Side-chain edits in a nanobody designed against an excisionase family protein

The target is an excisionase family DNA binding protein from Microbacteriaceae. The site addressed by the nanobody (VHH) comprises a helical surface, adjoining loops and a short strand near the target's C-terminus. All structures and effects on binding are computed rather than measured, and may be mistaken.

Target sequence: MRLLRKGPILTTRRAAEYCGLAEQTLRNLLHERRGPKAYKQGRLNAFYADDLDEWLATRISDPDAPVGKKSARATTI

Starting binder sequence: QLQLVESGGGLVQAGGSMRLSCAASRNVIFIIAGWHRQAPGKQRELVAKILRDRTDYADSVKGRFTISRDNTKNTVYLQMNSLKVEDTAVYYCASVWSDDDDAYWGQGTQVTVSS

Computed backbone of the complex, before any changes:
Amino acid sequence: MRLLRKGPILTTRRAAEYCGLAEQTLRNLLHERRGPKAYKQGRLNAFYADDLDEWLATRISDPDAPVGKKSARATTI
Amino acid sequence: QLQLVESGGGLVQAGGSMRLSCAASRNVIFIIAGWHRQAPGKQRELVAKILRDRTDYADSVKGRFTISRDNTKNTVYLQMNSLKVEDTAVYYCASVWSDDDDAYWGQGTQVTVSS
């Protein structure tokens, strides 16, 4: 089976809906460089569903995340 | 406060079966959920995940473990069959919810498989 980044390109709003997030939450994550892989078309972000799915998987994959509570946002060092 | 709570772990003989549960402390919709395990001295590893209607498994558990969810009960399950000693670990569930930008991790439940 071949993994293809095909199908409709999602806007930021549509991508947030797809991930189960508020739109502003996704925008914040993108500004913090913690968001899903985004493509640029001019000034606008564009997303593919497969990249969103891969990103969602990473949010539950951190081997160092604190257990017994929600994972905190990345802290500045 | 919102929490994920694992249950169902314990001691089981090799070749046996066990079902883990992961319950949210209030009504939620699981978009993605996963089960991880951590054996002593090792990093946590993902063993199963469910995203929408799709499931994926680590090669080491494929065919033996089944992840499922019941959003009406706010619970994710891991059915573990044909257990092996190398399955001994603390098992953690994790999820991201539709109304929050952070992942949640449970406190873990110990699974011990004796030979």

Residues are numbered sequentially along each chain, not by an antibody scheme. In the starting model, binder Ile32, Ala94 and Trp105 gather around target Ile60, while the backbone of binder Ala103, Trp105 and Gly106 pairs with the target strand from Gly68 to Ser71. Each candidate is made from, and compared with, the current lead, which is initially the starting design.

1. Asp100Glu lengthens an acidic residue in the binder's CDR3 that forms a salt bridge with target Lys70. Predicted binding is essentially unchanged, and the starting design remains the current lead. Glu100 keeps the salt bridge, and binder Gln43 gains contact with target Pro63. Either acid appears able to reach the flexible lysine.

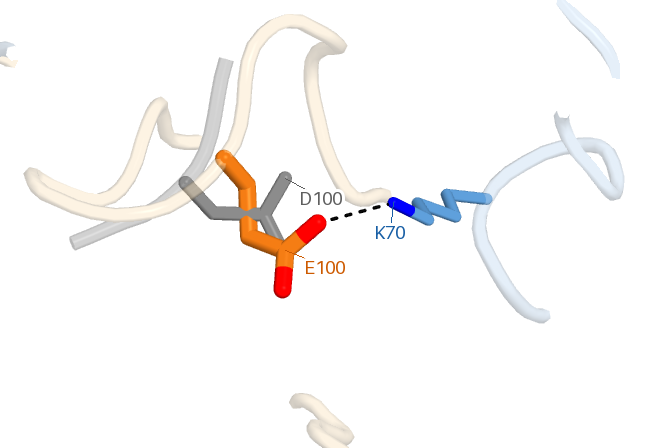
Binder edit Asp100Glu beside target Lys70, with the old side chain in gray, the new one in orange and the target in blue. Dashes in these pictures mark polar contacts in a single prediction; the description keeps to bonds found in a majority of the models.

2. Trp97Ile replaces a large CDR3 aromatic that only grazes target Gly20 and Leu21. Predicted binding is stronger, and this candidate becomes the current lead. Ile97 has no lasting contact with the target, but binder Ile31 now meets target Gly20 and Leu56, and binder Gln43 meets target Pro63. Removing the bulky indole may let the neighboring CDR1 settle against the target.

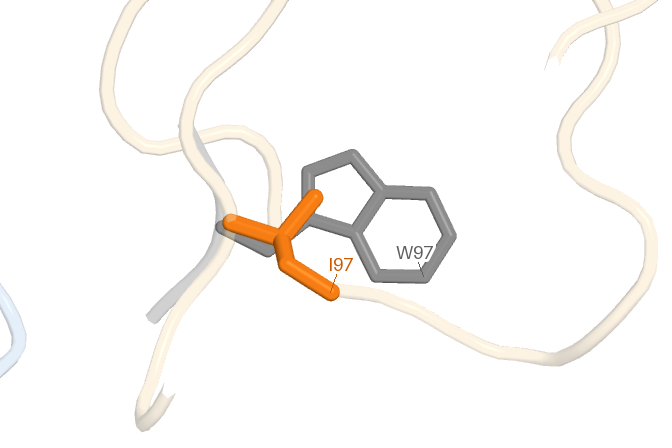
Binder edit Trp97Ile, with no target residue near enough to be drawn.

3. Asp99Glu extends a CDR3 residue whose backbone hydrogen-bonds to that of target Gly20. The edit makes little difference to predicted binding and is not kept. Glu99 retains the bond, while binder Ser98 loses its own to the Gly20 backbone. Because position 99 engages through its main chain, a longer acid probably has little to add.

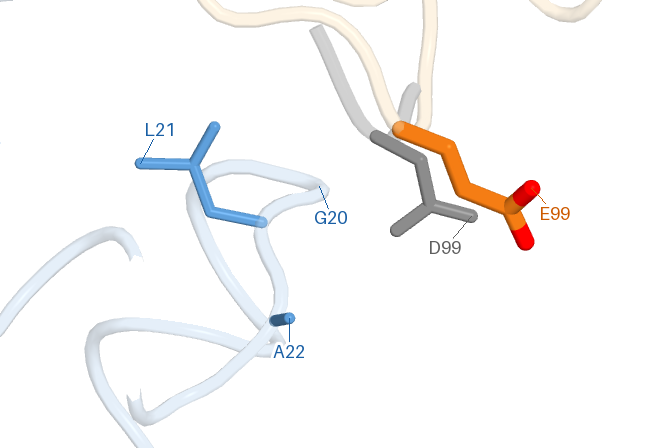
Binder edit Asp99Glu with target Gly20, Leu21 and Ala22.

4. Ile32Leu moves the branch point of a CDR1 side chain that rests against target Leu56, Ala57 and Ile60. The candidate has weaker predicted binding, so Ile32 stays. Leu32 touches the same residues, but binder His36 loses contact with target Ser61. The isomers are similarly hydrophobic, which suggests that this helical patch is sensitive to side-chain shape.

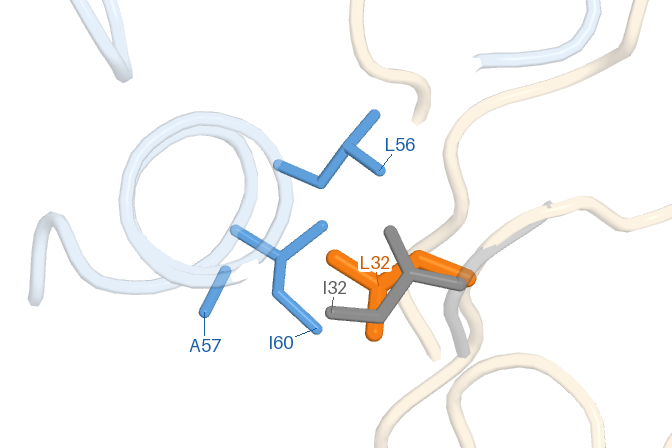
Binder edit Ile32Leu with target Leu56, Ala57 and Ile60.

5. Lys49Phe puts an aromatic ring in place of a CDR2 lysine that lies against target Ala57. Predicted binding weakens, and the current lead stands. Phe49 leaves Ala57 and only brushes target Ile60. Binder Asp100 gains a salt bridge with target Lys70, but binder Gln43 and Ser98 lose their respective contacts with target Pro63 and Gly20. A rigid, uncharged ring may fit this spot less well than a flexible basic chain.

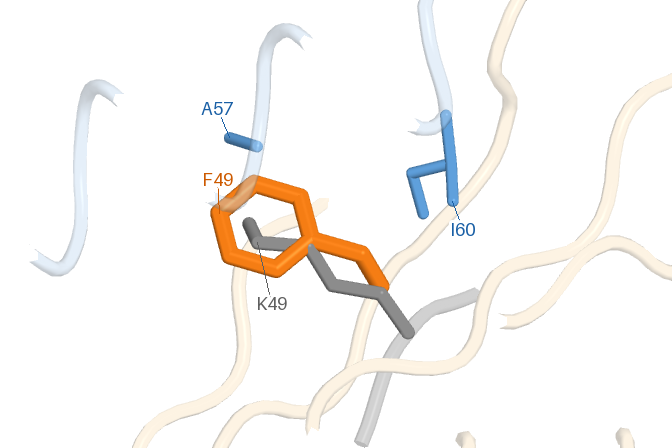
Binder edit Lys49Phe with target Ala57 and Ile60.

6. Asp99Gly removes the side chain from the CDR3 residue that bonds, backbone to backbone, with target Gly20. The result is stronger predicted binding, and the edit joins Trp97Ile in the current lead. Gly99 keeps that bond, although binder Ser98 loses its bond to Gly20. New hydrogen bonds link binder Asp101 to target Thr25 and binder Arg44 to the backbone of target Pro63. Glycine's conformational freedom plausibly lets the loop sit better than either acid allows.

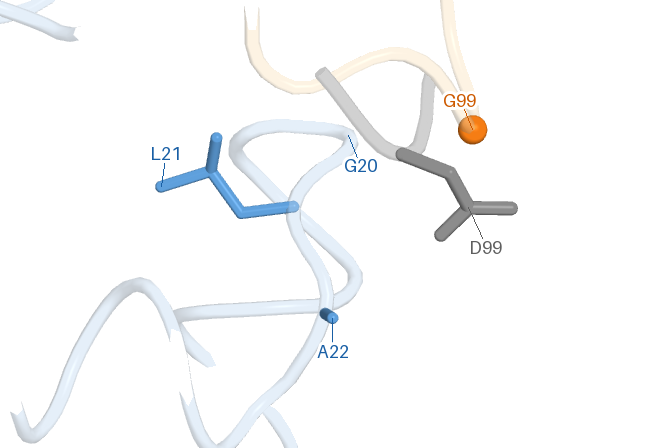
Binder edit Asp99Gly with target Gly20, Leu21 and Ala22.

7. Leu51Arg introduces a positive charge where a CDR2 leucine touches target Asp53. Predicted binding is weaker, and the edit is dropped. Arg51 nevertheless forms a salt bridge with Asp53, contacts target Tyr18 and Leu56, and hydrogen-bonds to the Tyr18 backbone. These contacts do not explain the result, though the cost of desolvating and ordering a long charged chain might outweigh them.

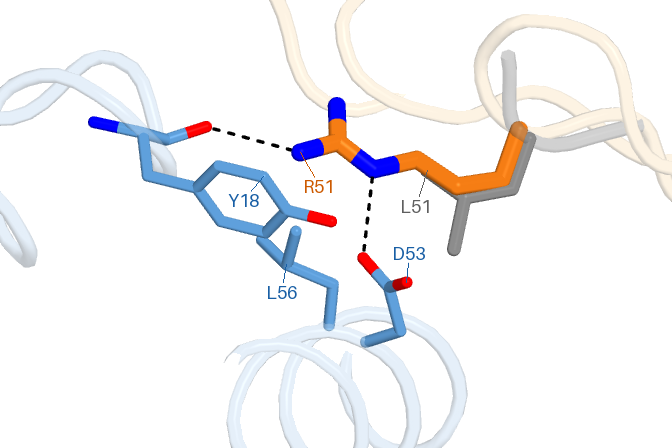
Binder edit Leu51Arg with target Tyr18, Asp53 and Leu56.

8. Asp101Asn neutralizes a CDR3 residue that touches target Leu21, Thr25 and Arg73, hydrogen-bonds to Thr25, and bonds through its backbone to target Arg59. Predicted binding stays about level, and Asp101 is retained. Asn101 preserves the backbone bond and still lies against Thr25, but gives up the other interactions. The negative charge therefore seems dispensable in this setting.

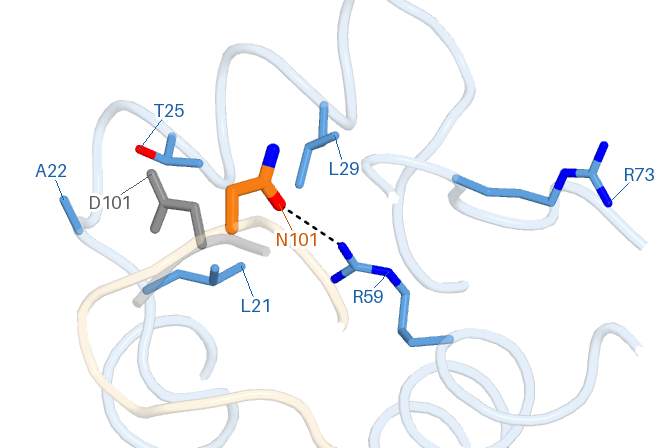
Binder edit Asp101Asn with target residues including Leu21, Thr25, Arg59 and Arg73.

9. Asp100Glu is now made in a lead carrying Ile97 and Gly99, where binder Asp100 only skims target Gly20. Here predicted binding is stronger, and the candidate becomes the current lead. Glu100 lightly touches target Gly20 and Leu21, and binder Asp102 loses a salt bridge with target Lys70, so the contacts offer no clear cause. The contrast with candidate 1 suggests that the edit's effect depends on the surrounding loop.

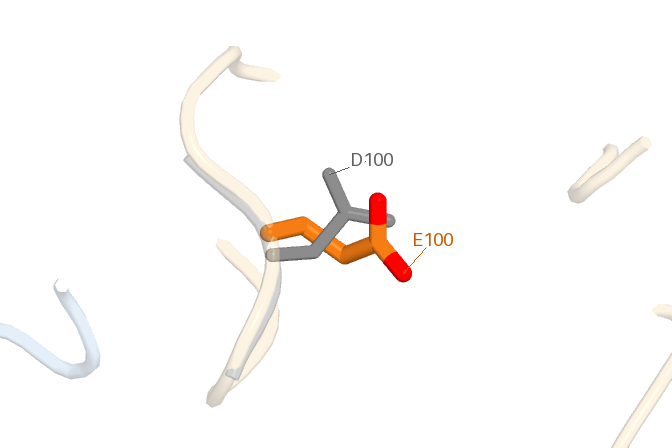
Binder edit Asp100Glu, with no target residue near enough to be drawn.

10. Arg52Lys exchanges basic residues in CDR2, where the arginine lies against target Tyr18 and hydrogen-bonds to its side chain and backbone. No appreciable change in predicted binding follows, and Arg52 stays. Lys52 remains against Tyr18 without the hydrogen bonds. Those bonds may bring little net benefit, perhaps because water can satisfy the same groups.

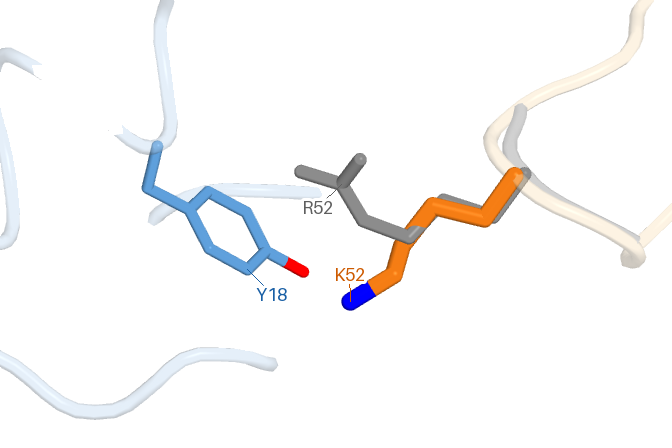
Binder edit Arg52Lys with target Tyr18.

11. Ala103Tyr enlarges a CDR3 residue whose backbone pairs with that of target Ser71. Predicted binding is far weaker, and the current lead is unchanged. Tyr103 hydrogen-bonds to the backbone of target Pro66, and the pairing with Ser71 disappears. Binder Asp102 also leaves Ser71, while binder Gln43 and Arg44 no longer rest against target Pro63. The large ring probably displaces the target's strand and the loop before it.

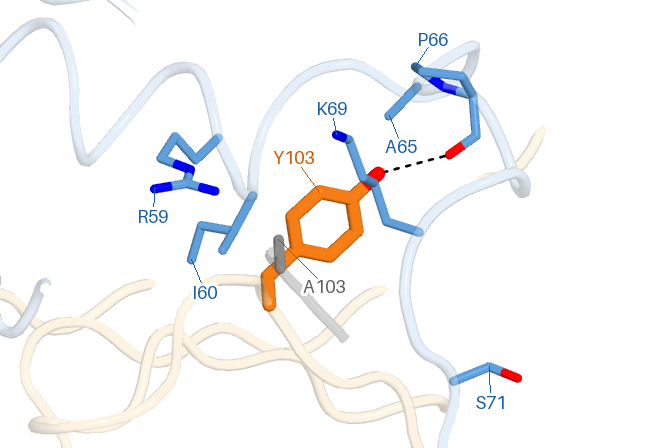
Binder edit Ala103Tyr with target Arg59, Ile60, Ala65, Pro66, Lys69 and Ser71.

12. Ile31Tyr places an aromatic residue at a CDR1 position in contact with target Cys19, Gly20 and Leu56. This candidate shows much weaker predicted binding and is set aside. Tyr31 keeps Cys19 and Gly20 but loses Leu56, which binder Leu51 now touches. Binder Asp101 loses its hydrogen bond to target Thr25, and binder Asp102 its contact with target Ser71. The ring seems to fit poorly, with effects that spread into CDR3.

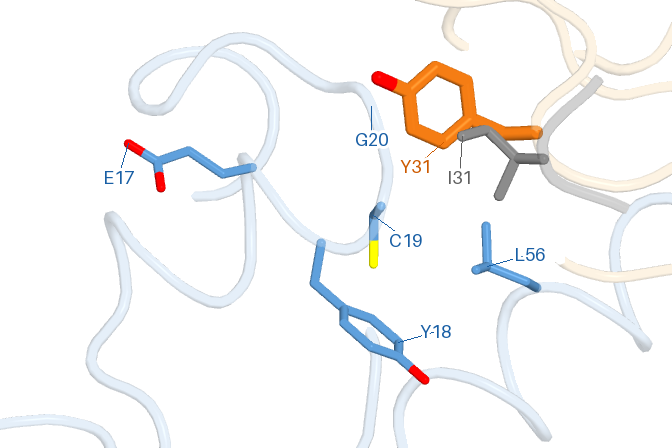
Binder edit Ile31Tyr with target Glu17, Tyr18, Cys19, Gly20 and Leu56.

13. Ile31Leu substitutes an isomer for the same binder isoleucine, which spans target Cys19, Gly20 and Leu56. Predicted binding again becomes far weaker, and Ile31 is kept. Leu31 reaches only Cys19. Taken with the tyrosine result, this suggests that hydrophobicity is not enough, and that isoleucine's β-branched shape helps bridge the target's loop and helix.

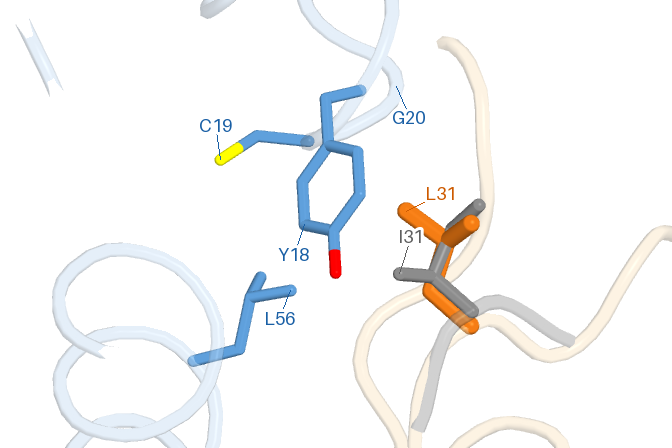
Binder edit Ile31Leu with target Tyr18, Cys19, Gly20 and Leu56.

14. Ser95Val puts a branched hydrophobic side chain in place of a CDR3 serine that has marginal contact with target Ile60. The edit gives weaker predicted binding and is not carried forward. Val95 is just as marginally in touch with Ile60, leaving the result unexplained by contacts. Valine may crowd the base of the loop, or the serine hydroxyl may help support it.

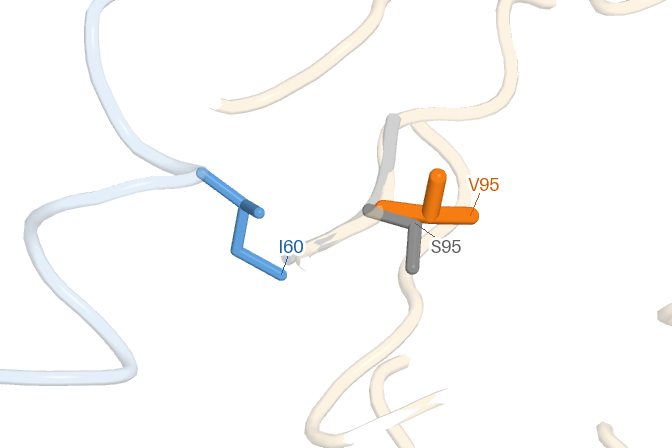
Binder edit Ser95Val with target Ile60.

15. Lys49Arg changes the basic group of the CDR2 residue that lies against target Ala57. Predicted binding is about the same, so the current lead keeps Lys49. Arg49 holds the Ala57 contact and also reaches target Ile60. Set beside the phenylalanine result, this suggests that a long, flexible basic chain suits the position.

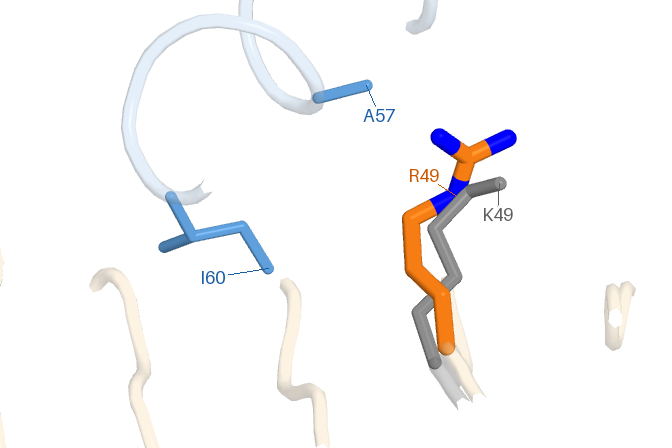
Binder edit Lys49Arg with target Ala57 and Ile60.

16. Leu51Lys brings an amine to the CDR2 position where leucine contacts target Asp53. Predicted binding comes out weaker, and Leu51 remains. Lys51 forms a salt bridge with Asp53 and also touches target Tyr18 and Leu56. Binder Val96 gains contact with Leu56, while binder Gln43 and Asp102 part from target Pro63 and Ser71, respectively. As with arginine, the ion pair may not repay the cost of partly burying a charge.

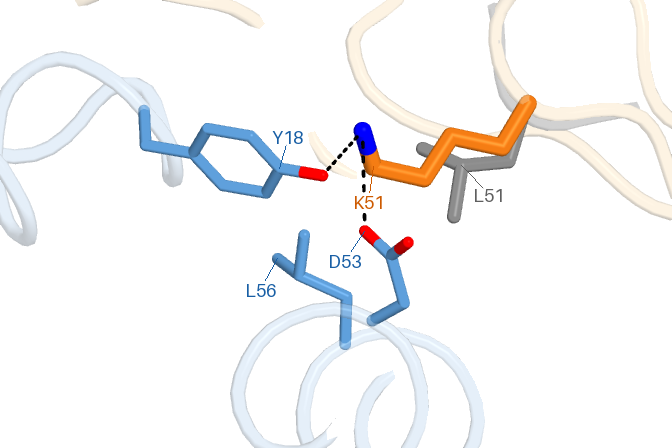
Binder edit Leu51Lys with target Tyr18, Asp53 and Leu56.

The best design overall is candidate 9, which carries Trp97Ile, Asp99Gly and Asp100Glu. Its predicted binding is far stronger than that of the starting design, and confidence in its modelled interface is moderate.

Final binder sequence: QLQLVESGGGLVQAGGSMRLSCAASRNVIFIIAGWHRQAPGKQRELVAKILRDRTDYADSVKGRFTISRDNTKNTVYLQMNSLKVEDTAVYYCASVISGEDDAYWGQGTQVTVSS

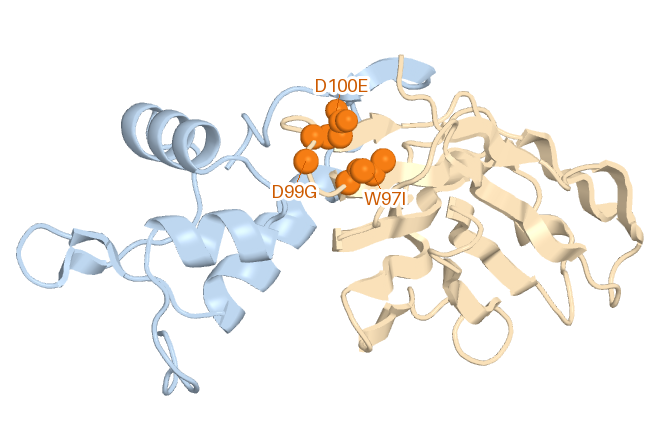
The whole final complex, with the target in pale blue, the binder in pale orange and the side chains that differ from the start as orange spheres.

Against this target, the predictions favor a closely fitted hydrophobic patch together with backbone pairing. Isoleucine is preferred at binder positions 31 and 32, which between them cover target Cys19, Gly20, Leu56, Ala57 and Ile60. Binder Ala103, Trp105 and Gly106 hold the target strand, and position 103 appears to need a small side chain. The binder's framework residues His36, Arg44 and Tyr92 also contact the target between Ile60 and Val67, although no edit tests them.

In the binder's CDR2, the predictions favor leucine at 51 and accept either lysine or arginine at 49 and 52. In CDR3, they favor serine at 95, isoleucine over tryptophan at 97, glycine at 99 and, in that setting, glutamate at 100, while 101 accepts aspartate or asparagine. These CDR3 preferences probably reflect the shape of the loop more than direct side-chain contacts.

The binder edits that most weaken predicted binding are tyrosine at 103 and tyrosine or leucine at 31. Leucine at 32, phenylalanine at 49 and valine at 95 are also disfavored, as is a basic residue at 51, even though it adds a salt bridge with target Asp53.